Fitting a minibinder to a type III secretion chaperone

The site on this type III secretion system chaperone from Pseudochelatococcus lubricantis poses a problem of mixed chemistry. Its largely helical surface sets valines, leucines, alanines and aromatic rings beside glutamates and asparagines. A partner has to cover the greasy parts without leaving polar groups buried and unpaired.

The target sequence is MSTLADPTFLFSEFGRKLGLPDLKLDDNNAIRLTFDDIVIDAQYDPDKRHLILLSVIGNLPAAVDTERYANLLEVNLAGLLVGTGAIGLDRQENRLIYADHLSFEGLEQAAFEEFFRQSVNVAEAWRNLISSREFTADARPDAVSAGEQLASLRV

The starting binder, 86 residues long, is MIRIVKRDGRLTVYIPGEEPRTVEVSDLGALLELFFRLNVAREEVEVIDLDTGERRLIDMREGLRRSATVARSPMEALVRALVGRR

Predicted structure:
């Protein structure tokens, strides 16, 4: 029987398993956790009894065209079909952010901890995606276009 | 042609010119990376589901070009074939 969805207890037990004995939300109901180089920012809303998770994935490449945005959206759709998190764009900093949420209604410790593990895994996948050769490569697959590139540089 | 063999929540992915790799459907990160790879490849994908005996052929190009009236995008069809949505 686990009807207990108390953030203090859930984070305390999670911290114990991570070797962080005083893991708790701060005075703003927020916490930052780092798993290797993945930073997770989470904030609990006691009125709605849910946790909002954000992870800054990274800056998009300088020359992101329409095709690359379409690819991001298509993969985002696939992600929503198998999970609950999604990407968004911070336009001012030109960076991709992963966001998810977790309801505390009937939430058990195992599901709470799995949420963080899965979120880190997914955030890392998004970072690999935007850093990949397939995403960052020139959108010009035709080798003869190299000559046209030189002509345009003459302006 | 890309071929994916599914059994017991495990996908074995055969991409020509690459070593076969395994992806668990419970590993959302690995699934996302696979979905991206298949999306940018824009190739025909054959999914063989050994649990059901079904074989599906999904052309990642067709939903992008052919008809607004076709029921599903290739990406949605791929996800359904690989993950087995309820």
């Amino acid at each position: 029987m686990s009807t207990l969805a108390d953030p203090t207890f859930l984070f305390s037990e999670f911290g114990r398993k991570l070797g962080l004995p005083d893991l708790k939300l701060d005075d703003n109901n927020a916490i930052r956790l780092t798993f290797d180089d993945i930073v997770i920012d989470a904030q609990y809303d006691p009125d709605k009894r849910h946790l909002i998770l954000l992870s800054v994935i990274g800056n998009l490449p300088a020359a992101v065209d329409t095709e690359r945005y379409a690819n991001l959206l298509e993969v985002n759709l696939a992600g929503l079909l198998v999970g609950t998190g999604a990407i968004g764009l911070d336009r001012q900093e030109n960076r991709l952010i992963y966001a998810d949420h977790l309801s505390f209604e009937g939430l058990e410790q195992a599901a709470f901890e799995e949420f963080f593990r899965q979120s880190v895994n997914v955030a890392e996948a998004w970072r690999n995606l935007i850093s990949s050769r397939e995403f960052t490569a020139d959108a010009r697959p035709d080798a003869v276009s190299a000559g046209e590139q030189l002509a345009s540089l003459r302006v | 042609m890309i071929r994916i063999v599914k059994r017991d929540g495990r996908l074995t992915v055969y991409i020509p010119g690459e070593e076969p790799r395994t992806v668990e459907v419970s590993d959302l990160g690995a699934l996302l990376e696979l979905f991206f790879r298949l999306n940018v490849a824009r190739e025909e994908v054959e999914v063989i589901d050994l649990d059901t005996g079904e074989r599906r052929l999904i052309d990642m190009r067709e939903g992008l070009r052919r008809s607004a009236t076709v029921a599903r995008s290739p990406m949605e069809a791929l996800v359904r074939a690989l993950v087995g949505r309820r």

The binder meets the site mainly through two helices. Each step makes one or two replacements in the parent, meaning the best design so far. All structures, and all verdicts on whether binding rises, falls or holds, come from computation rather than measurement.

Q: What does serine in place of Asn39, in the binder's first helix, do?

A: It comes out ahead in the prediction and is carried forward. Asparagine hydrogen-bonds to the target's Asn71 and Glu74, and serine keeps both partners with less bulk. Binder Phe36, Arg37 and Met75 gain contacts while Val40 loses one, so the smaller residue may let the surfaces settle differently.

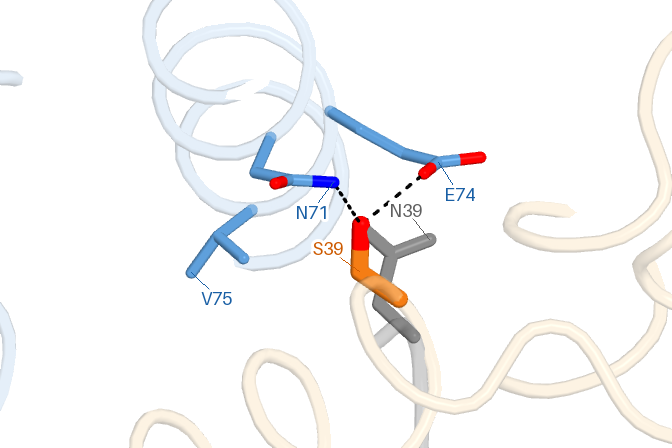
Serine in place of Asn39 near target Asn71, Glu74 and Val75, with the old side chain gray, the new one orange and target residues blue. Here and below, any dashes link polar atoms that lie close in one sampled model; the discussion ignores those that don't recur across predictions.

Q: How does alanine in place of Met75, in the second helix, fare?

A: The variant comes out far behind in the prediction, with no reliable placement on the target. Methionine lies against the target's Glu74 and Ala78, and a lone methyl group probably cannot span that distance.

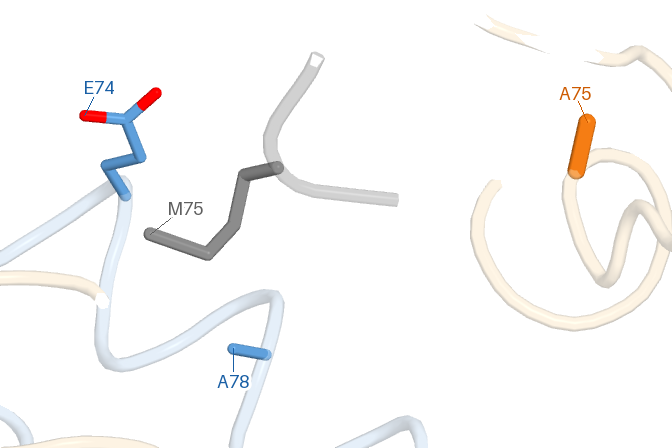
Alanine in place of Met75, laid onto the parent's pose, with target Glu74 and Ala78.

Q: What about histidine in place of Phe35, in the first helix?

A: The prediction puts it far behind, and its binding position is uncertain. Phenylalanine covers the target's Val75, Ala78 and Val82, whose side chains offer nothing to histidine's polar ring nitrogens.

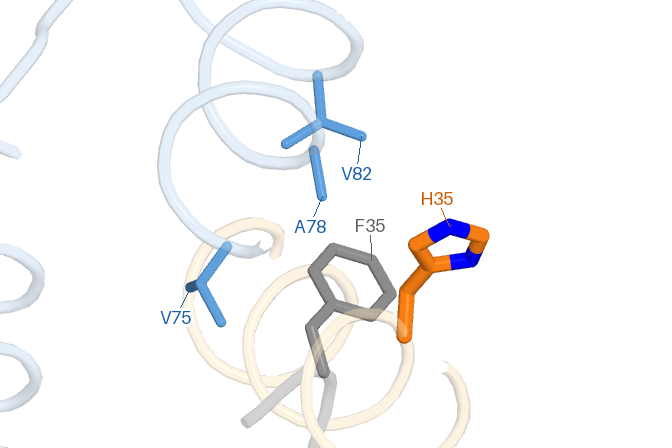
Histidine in place of Phe35, laid onto the parent's pose, with target Val75, Ala78 and Val82.

Q: What happens with isoleucine in place of Glu33 and leucine in place of Phe35?

A: Together they fall far behind in the prediction, yielding no trustworthy complex. The parent's glutamate rests on target Ala125, and its phenylalanine covers the valine and alanine patch. Either replacement could be responsible.

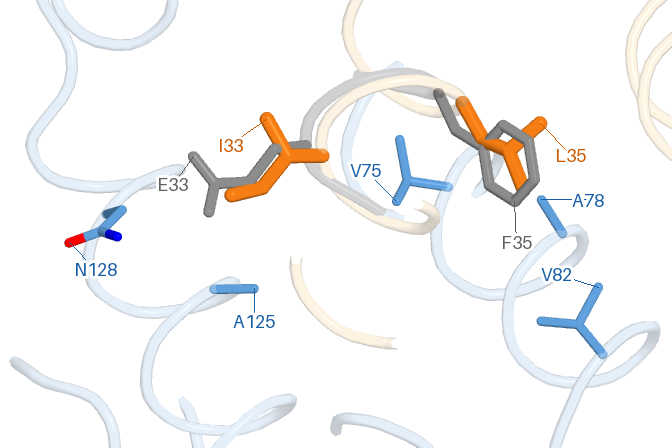
Isoleucine in place of Glu33 and leucine in place of Phe35, laid onto the parent's pose, with target Val75, Ala78, Val82, Ala125 and Asn128.

Q: And isoleucine in place of Leu32 with glutamate in place of Arg80?

A: This pair comes out ahead in the prediction, and both are kept. In the first helix, isoleucine retains leucine's contacts with target Val122 and Trp126 and adds Ala125. Position 80, in the second helix, has no lasting contact before or after. A snugger nonpolar fit is plausible, but neither replacement can be credited alone.

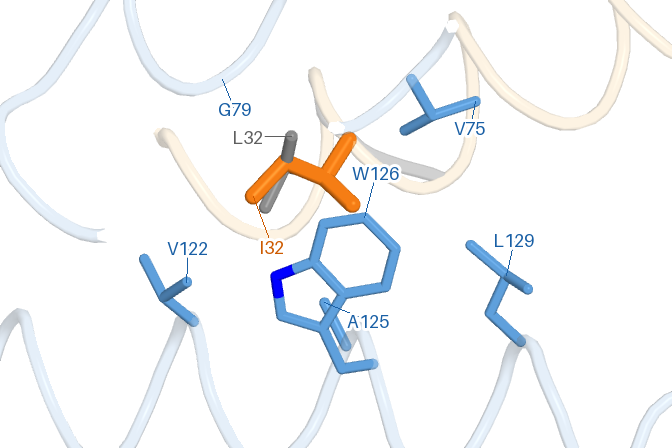
Isoleucine in place of Leu32, with nearby target residues including Val122, Ala125 and Trp126.

Q: How do leucine in place of Ser39 and tryptophan in place of Val79 perform?

A: They land far behind the parent in the prediction. Leucine still touches target Asn71 and Glu74 but cannot hydrogen-bond to them. Tryptophan, in the second helix, trades target Ala78 for Val82 while keeping Leu81, and binder Phe35 and Met75 each lose a contact. Lost hydrogen bonds, crowding or both may be to blame.

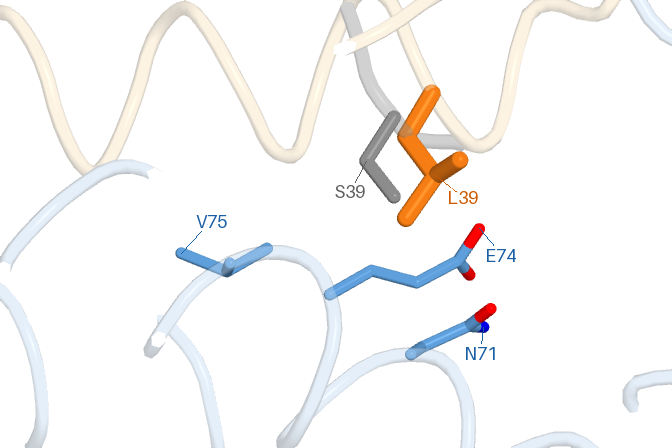
Leucine in place of Ser39, with target Asn71, Glu74 and Val75.

Q: What follows from tyrosine in place of Phe36, in the first helix?

A: It comes out far behind in the prediction, and the binder sits differently. Phenylalanine contacts target Asn71, Val75, Leu129, Glu134 and Phe135. Tyrosine instead lies among Gly79, Val82, Gly83 and Val122, hydrogen-bonding to Trp126 and the Gly85 backbone. The original pocket apparently accommodates the added hydroxyl poorly.

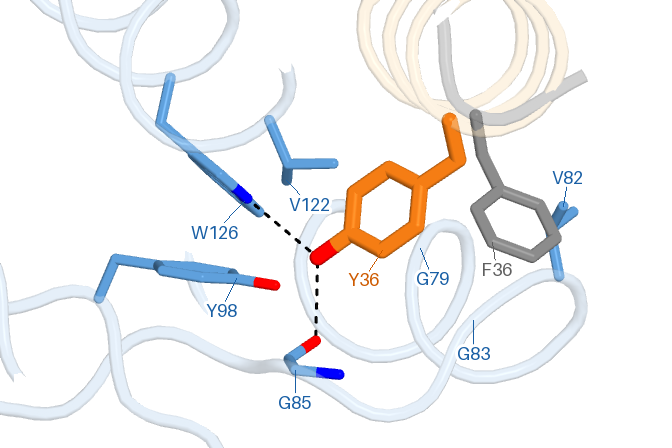
Tyrosine in place of Phe36, with the old binder laid onto the new pose, near target Gly79, Val82, Gly85, Val122 and Trp126.

Q: Does histidine in place of Arg37, in the same helix, matter?

A: The prediction has it about level, so the parent stays. Arginine only grazes target Glu134, whereas histidine leans on it and forms a hydrogen bond. That bond may merely repay the cost of displacing water.

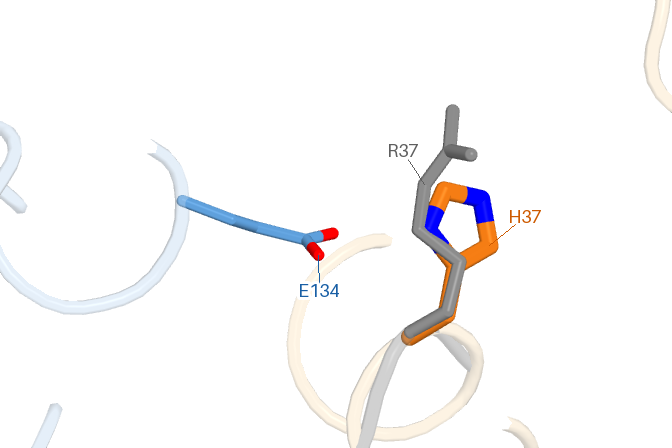
Histidine in place of Arg37, with target Glu134.

Q: What does glycine in place of Phe35 do?

A: It comes out behind in the prediction. Of the ring's contacts with target Val75, Ala78 and Val82, only a faint touch on Val75 survives. Glycine presumably leaves the patch uncovered, and it also tends to loosen helices.

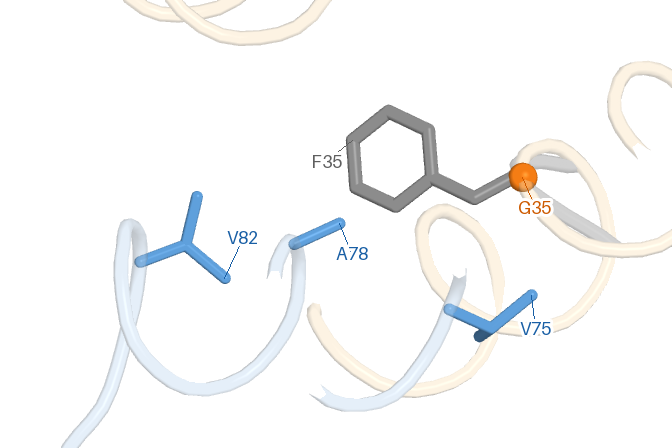
Glycine in place of Phe35, with target Val75, Ala78 and Val82.

Q: How about histidine in place of Arg42, in a binder loop?

A: Predicted binding is about unchanged, and the parent is retained. Arginine's salt bridge to target Glu74 disappears, and histidine finds no lasting partner, suggesting that this ion pair contributes little.

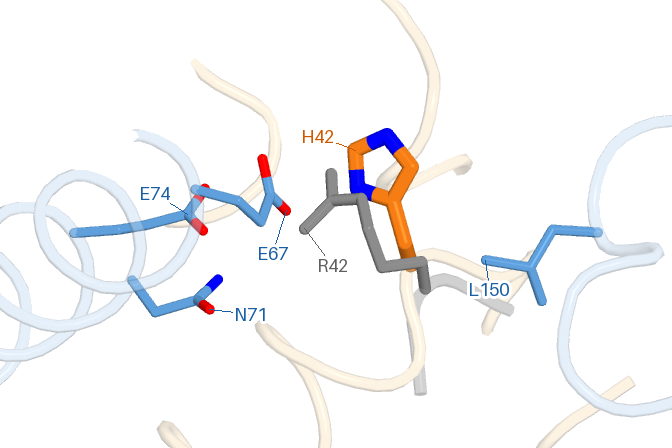
Histidine in place of Arg42, with target Glu67, Asn71, Glu74 and Leu150.

Q: What comes of leucine in place of Gly29 and tryptophan in place of Ile32?

A: In the prediction, this first-helix pair finishes far behind. Leucine meets target Glu124 and Ala125, and tryptophan spreads onto Gly79 and Val82. However, target Asn121 loses its hydrogen bonds to binder Asp27 and the backbone at position 29. The added bulk may prop the helix away, though the two effects cannot be separated.

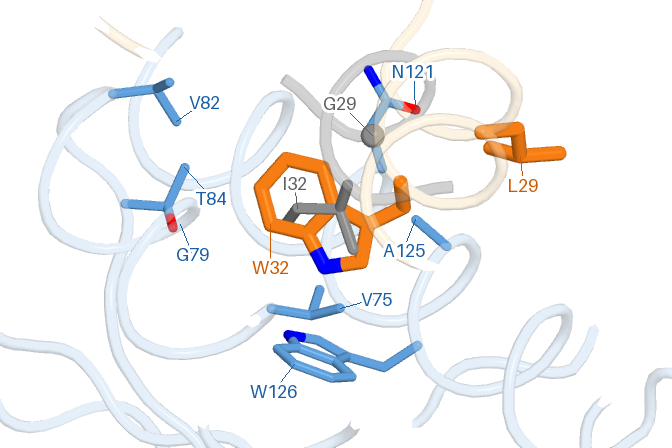
Leucine in place of Gly29 and tryptophan in place of Ile32, with target residues including Gly79, Val82, Asn121, Ala125 and Trp126.

Q: What is the effect of glycine in place of Ala71, in a binder loop?

A: The variant comes out ahead in the prediction and becomes the parent. Neither residue makes steady contact with the target, so the contacts do not explain the gain. Glycine might ease the loop's backbone geometry.

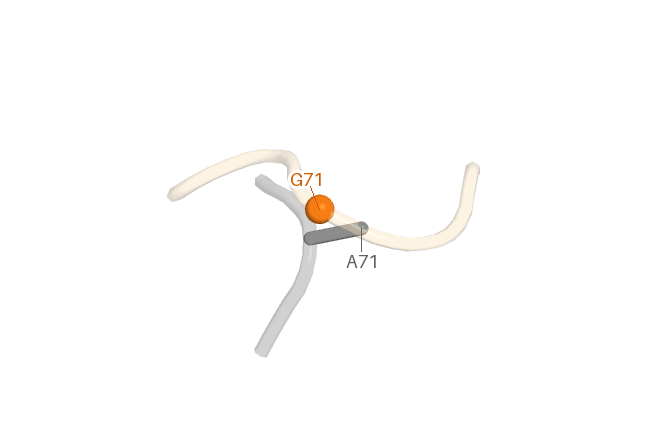
Glycine in place of Ala71, with no target residue close enough to be drawn.

Q: And isoleucine in place of Phe36 with asparagine in place of Arg42?

A: The prediction places them behind. Isoleucine keeps target Val75 and Leu129 but gives up Asn71, Glu134 and Phe135, while asparagine forfeits the Glu74 salt bridge. Hydrogen bonding near the start of the binder's first helix also shifts from target Asn121 to Gln118. Since histidine at 42 is tolerated, the missing ring is the likelier cause, though it is not isolated.

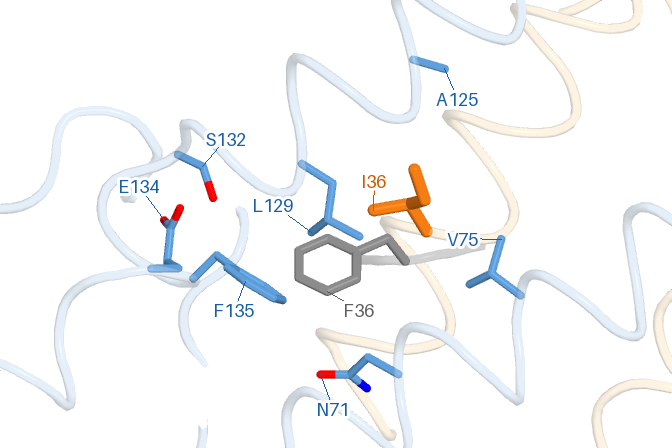
Isoleucine in place of Phe36, with target residues including Asn71, Val75, Leu129, Glu134 and Phe135.

Q: How do tyrosine in place of Phe35 and proline in place of Glu76 fare?

A: They come out far behind in the prediction, without a dependable binding position. Tyrosine brings a hydroxyl to a nonpolar patch. Proline removes a side chain that rests on target Leu81 and could distort the second helix. This step alone cannot divide the blame.

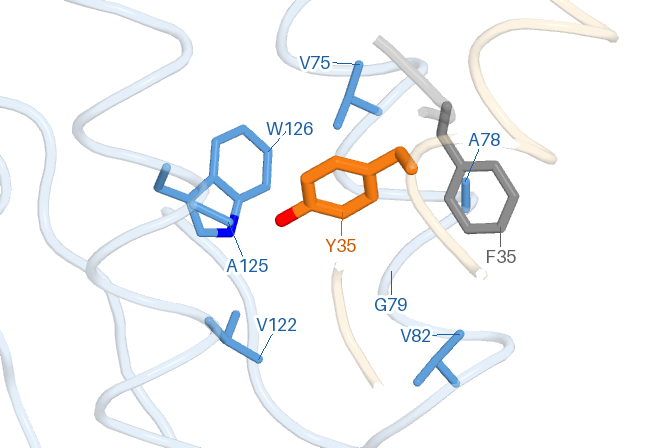
Tyrosine in place of Phe35, with target residues including Val75, Ala78 and Val82.

Q: What does glutamine in place of Arg37 change?

A: It draws about level in the prediction and is not adopted. The slight touch on target Glu134 vanishes. With arginine, histidine and glutamine faring alike, this position seems to carry little of the interface.

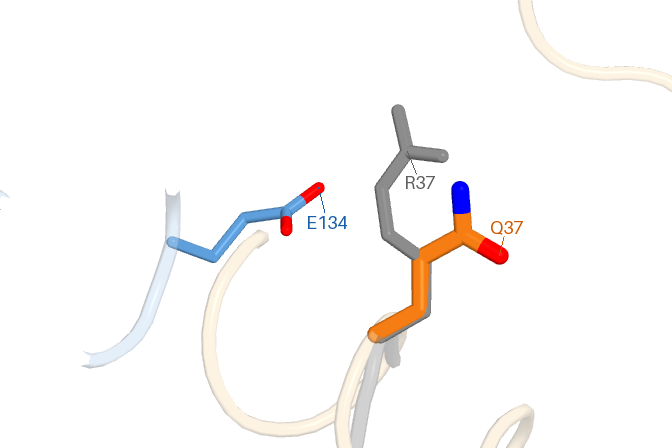
Glutamine in place of Arg37, with target Glu134.

Q: What about phenylalanine in place of Ile15, in a binder loop?

A: Neither it nor the parent comes out ahead in the prediction, so isoleucine stays. Both side chains lack steady target contact, which fits the indifference.

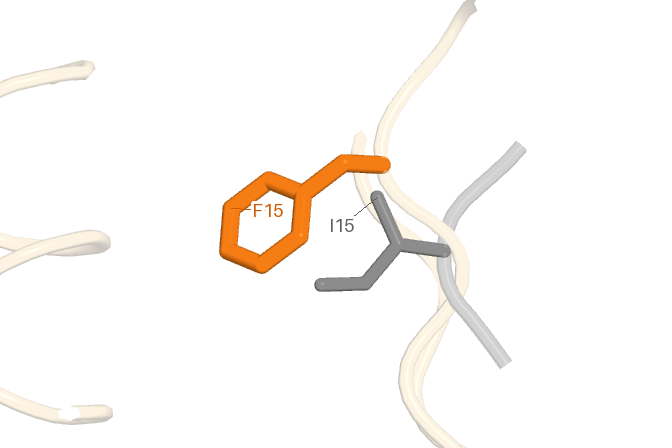
Phenylalanine in place of Ile15, with no target residue close enough to be drawn.

Q: How does tyrosine in place of Phe35 do by itself?

A: It comes out behind in the prediction. The ring keeps target Val75 and Ala78 but loses Val82, perhaps shifting to accommodate its hydroxyl. The larger setback when Pro76 accompanies it suggests that the proline does additional harm.

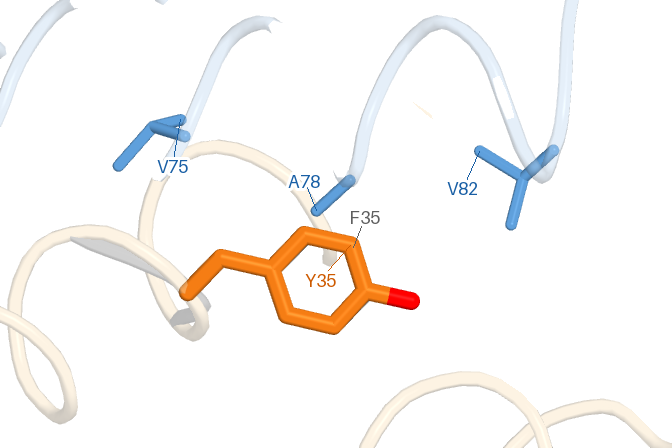
Tyrosine in place of Phe35, with target Val75, Ala78 and Val82.

Q: And leucine in place of Phe35 by itself?

A: The prediction leaves it behind the parent. Leucine only brushes target Val75 and Ala78 and misses Val82, while binder Ile32 shifts from Val75 to Val122. Being nonpolar is apparently not enough without the ring's reach.

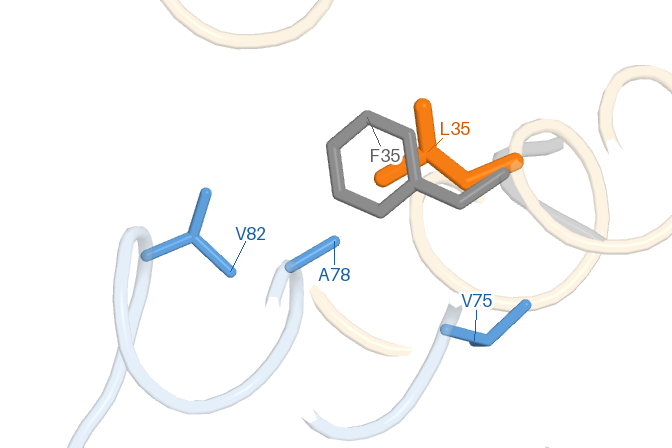
Leucine in place of Phe35, with target Val75, Ala78 and Val82.

The best design overall carries Ile32, Ser39, Gly71 and Glu80. It comes out far ahead of the start in the prediction, with a confidently modelled interface.

Its sequence is MIRIVKRDGRLTVYIPGEEPRTVEVSDLGALIELFFRLSVAREEVEVIDLDTGERRLIDMREGLRRSATVGRSPMEALVEALVGRR

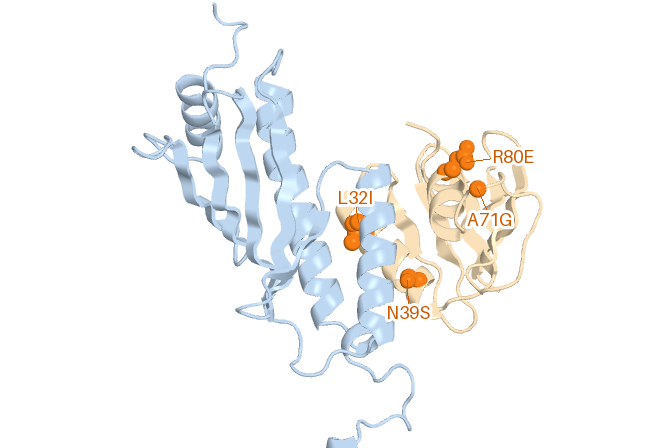
The whole final complex, with the target pale blue, the binder pale orange and the side chains that differ from the start as orange spheres.

For this target, the predictions favor a nonpolar core built on two binder phenylalanines: Phe35 over target Val75, Ala78 and Val82, and Phe36 against Val75, Leu129 and Phe135. They also favor the long Met75 reaching target Glu74 and Ala78. Moderate aliphatic side chains complete the core, with Ile32 beside target Trp126 and Val79 beside Leu81, although these positions are varied only in pairs of replacements.

At the edges, the predictions favor a small hydrogen-bonding residue at binder position 39, facing target Asn71 and Glu74, and the best design retains the bonds from Asp27 and Gly29 to target Asn121. Binder positions 15, 37 and 42 appear tolerant, and glycine is preferred to alanine at 71. The things to avoid are polar rings or smaller side chains at 35 and 36, shortening Met75 to alanine and, less certainly, proline at 76 or extra bulk at 29, 32, 39 and 79.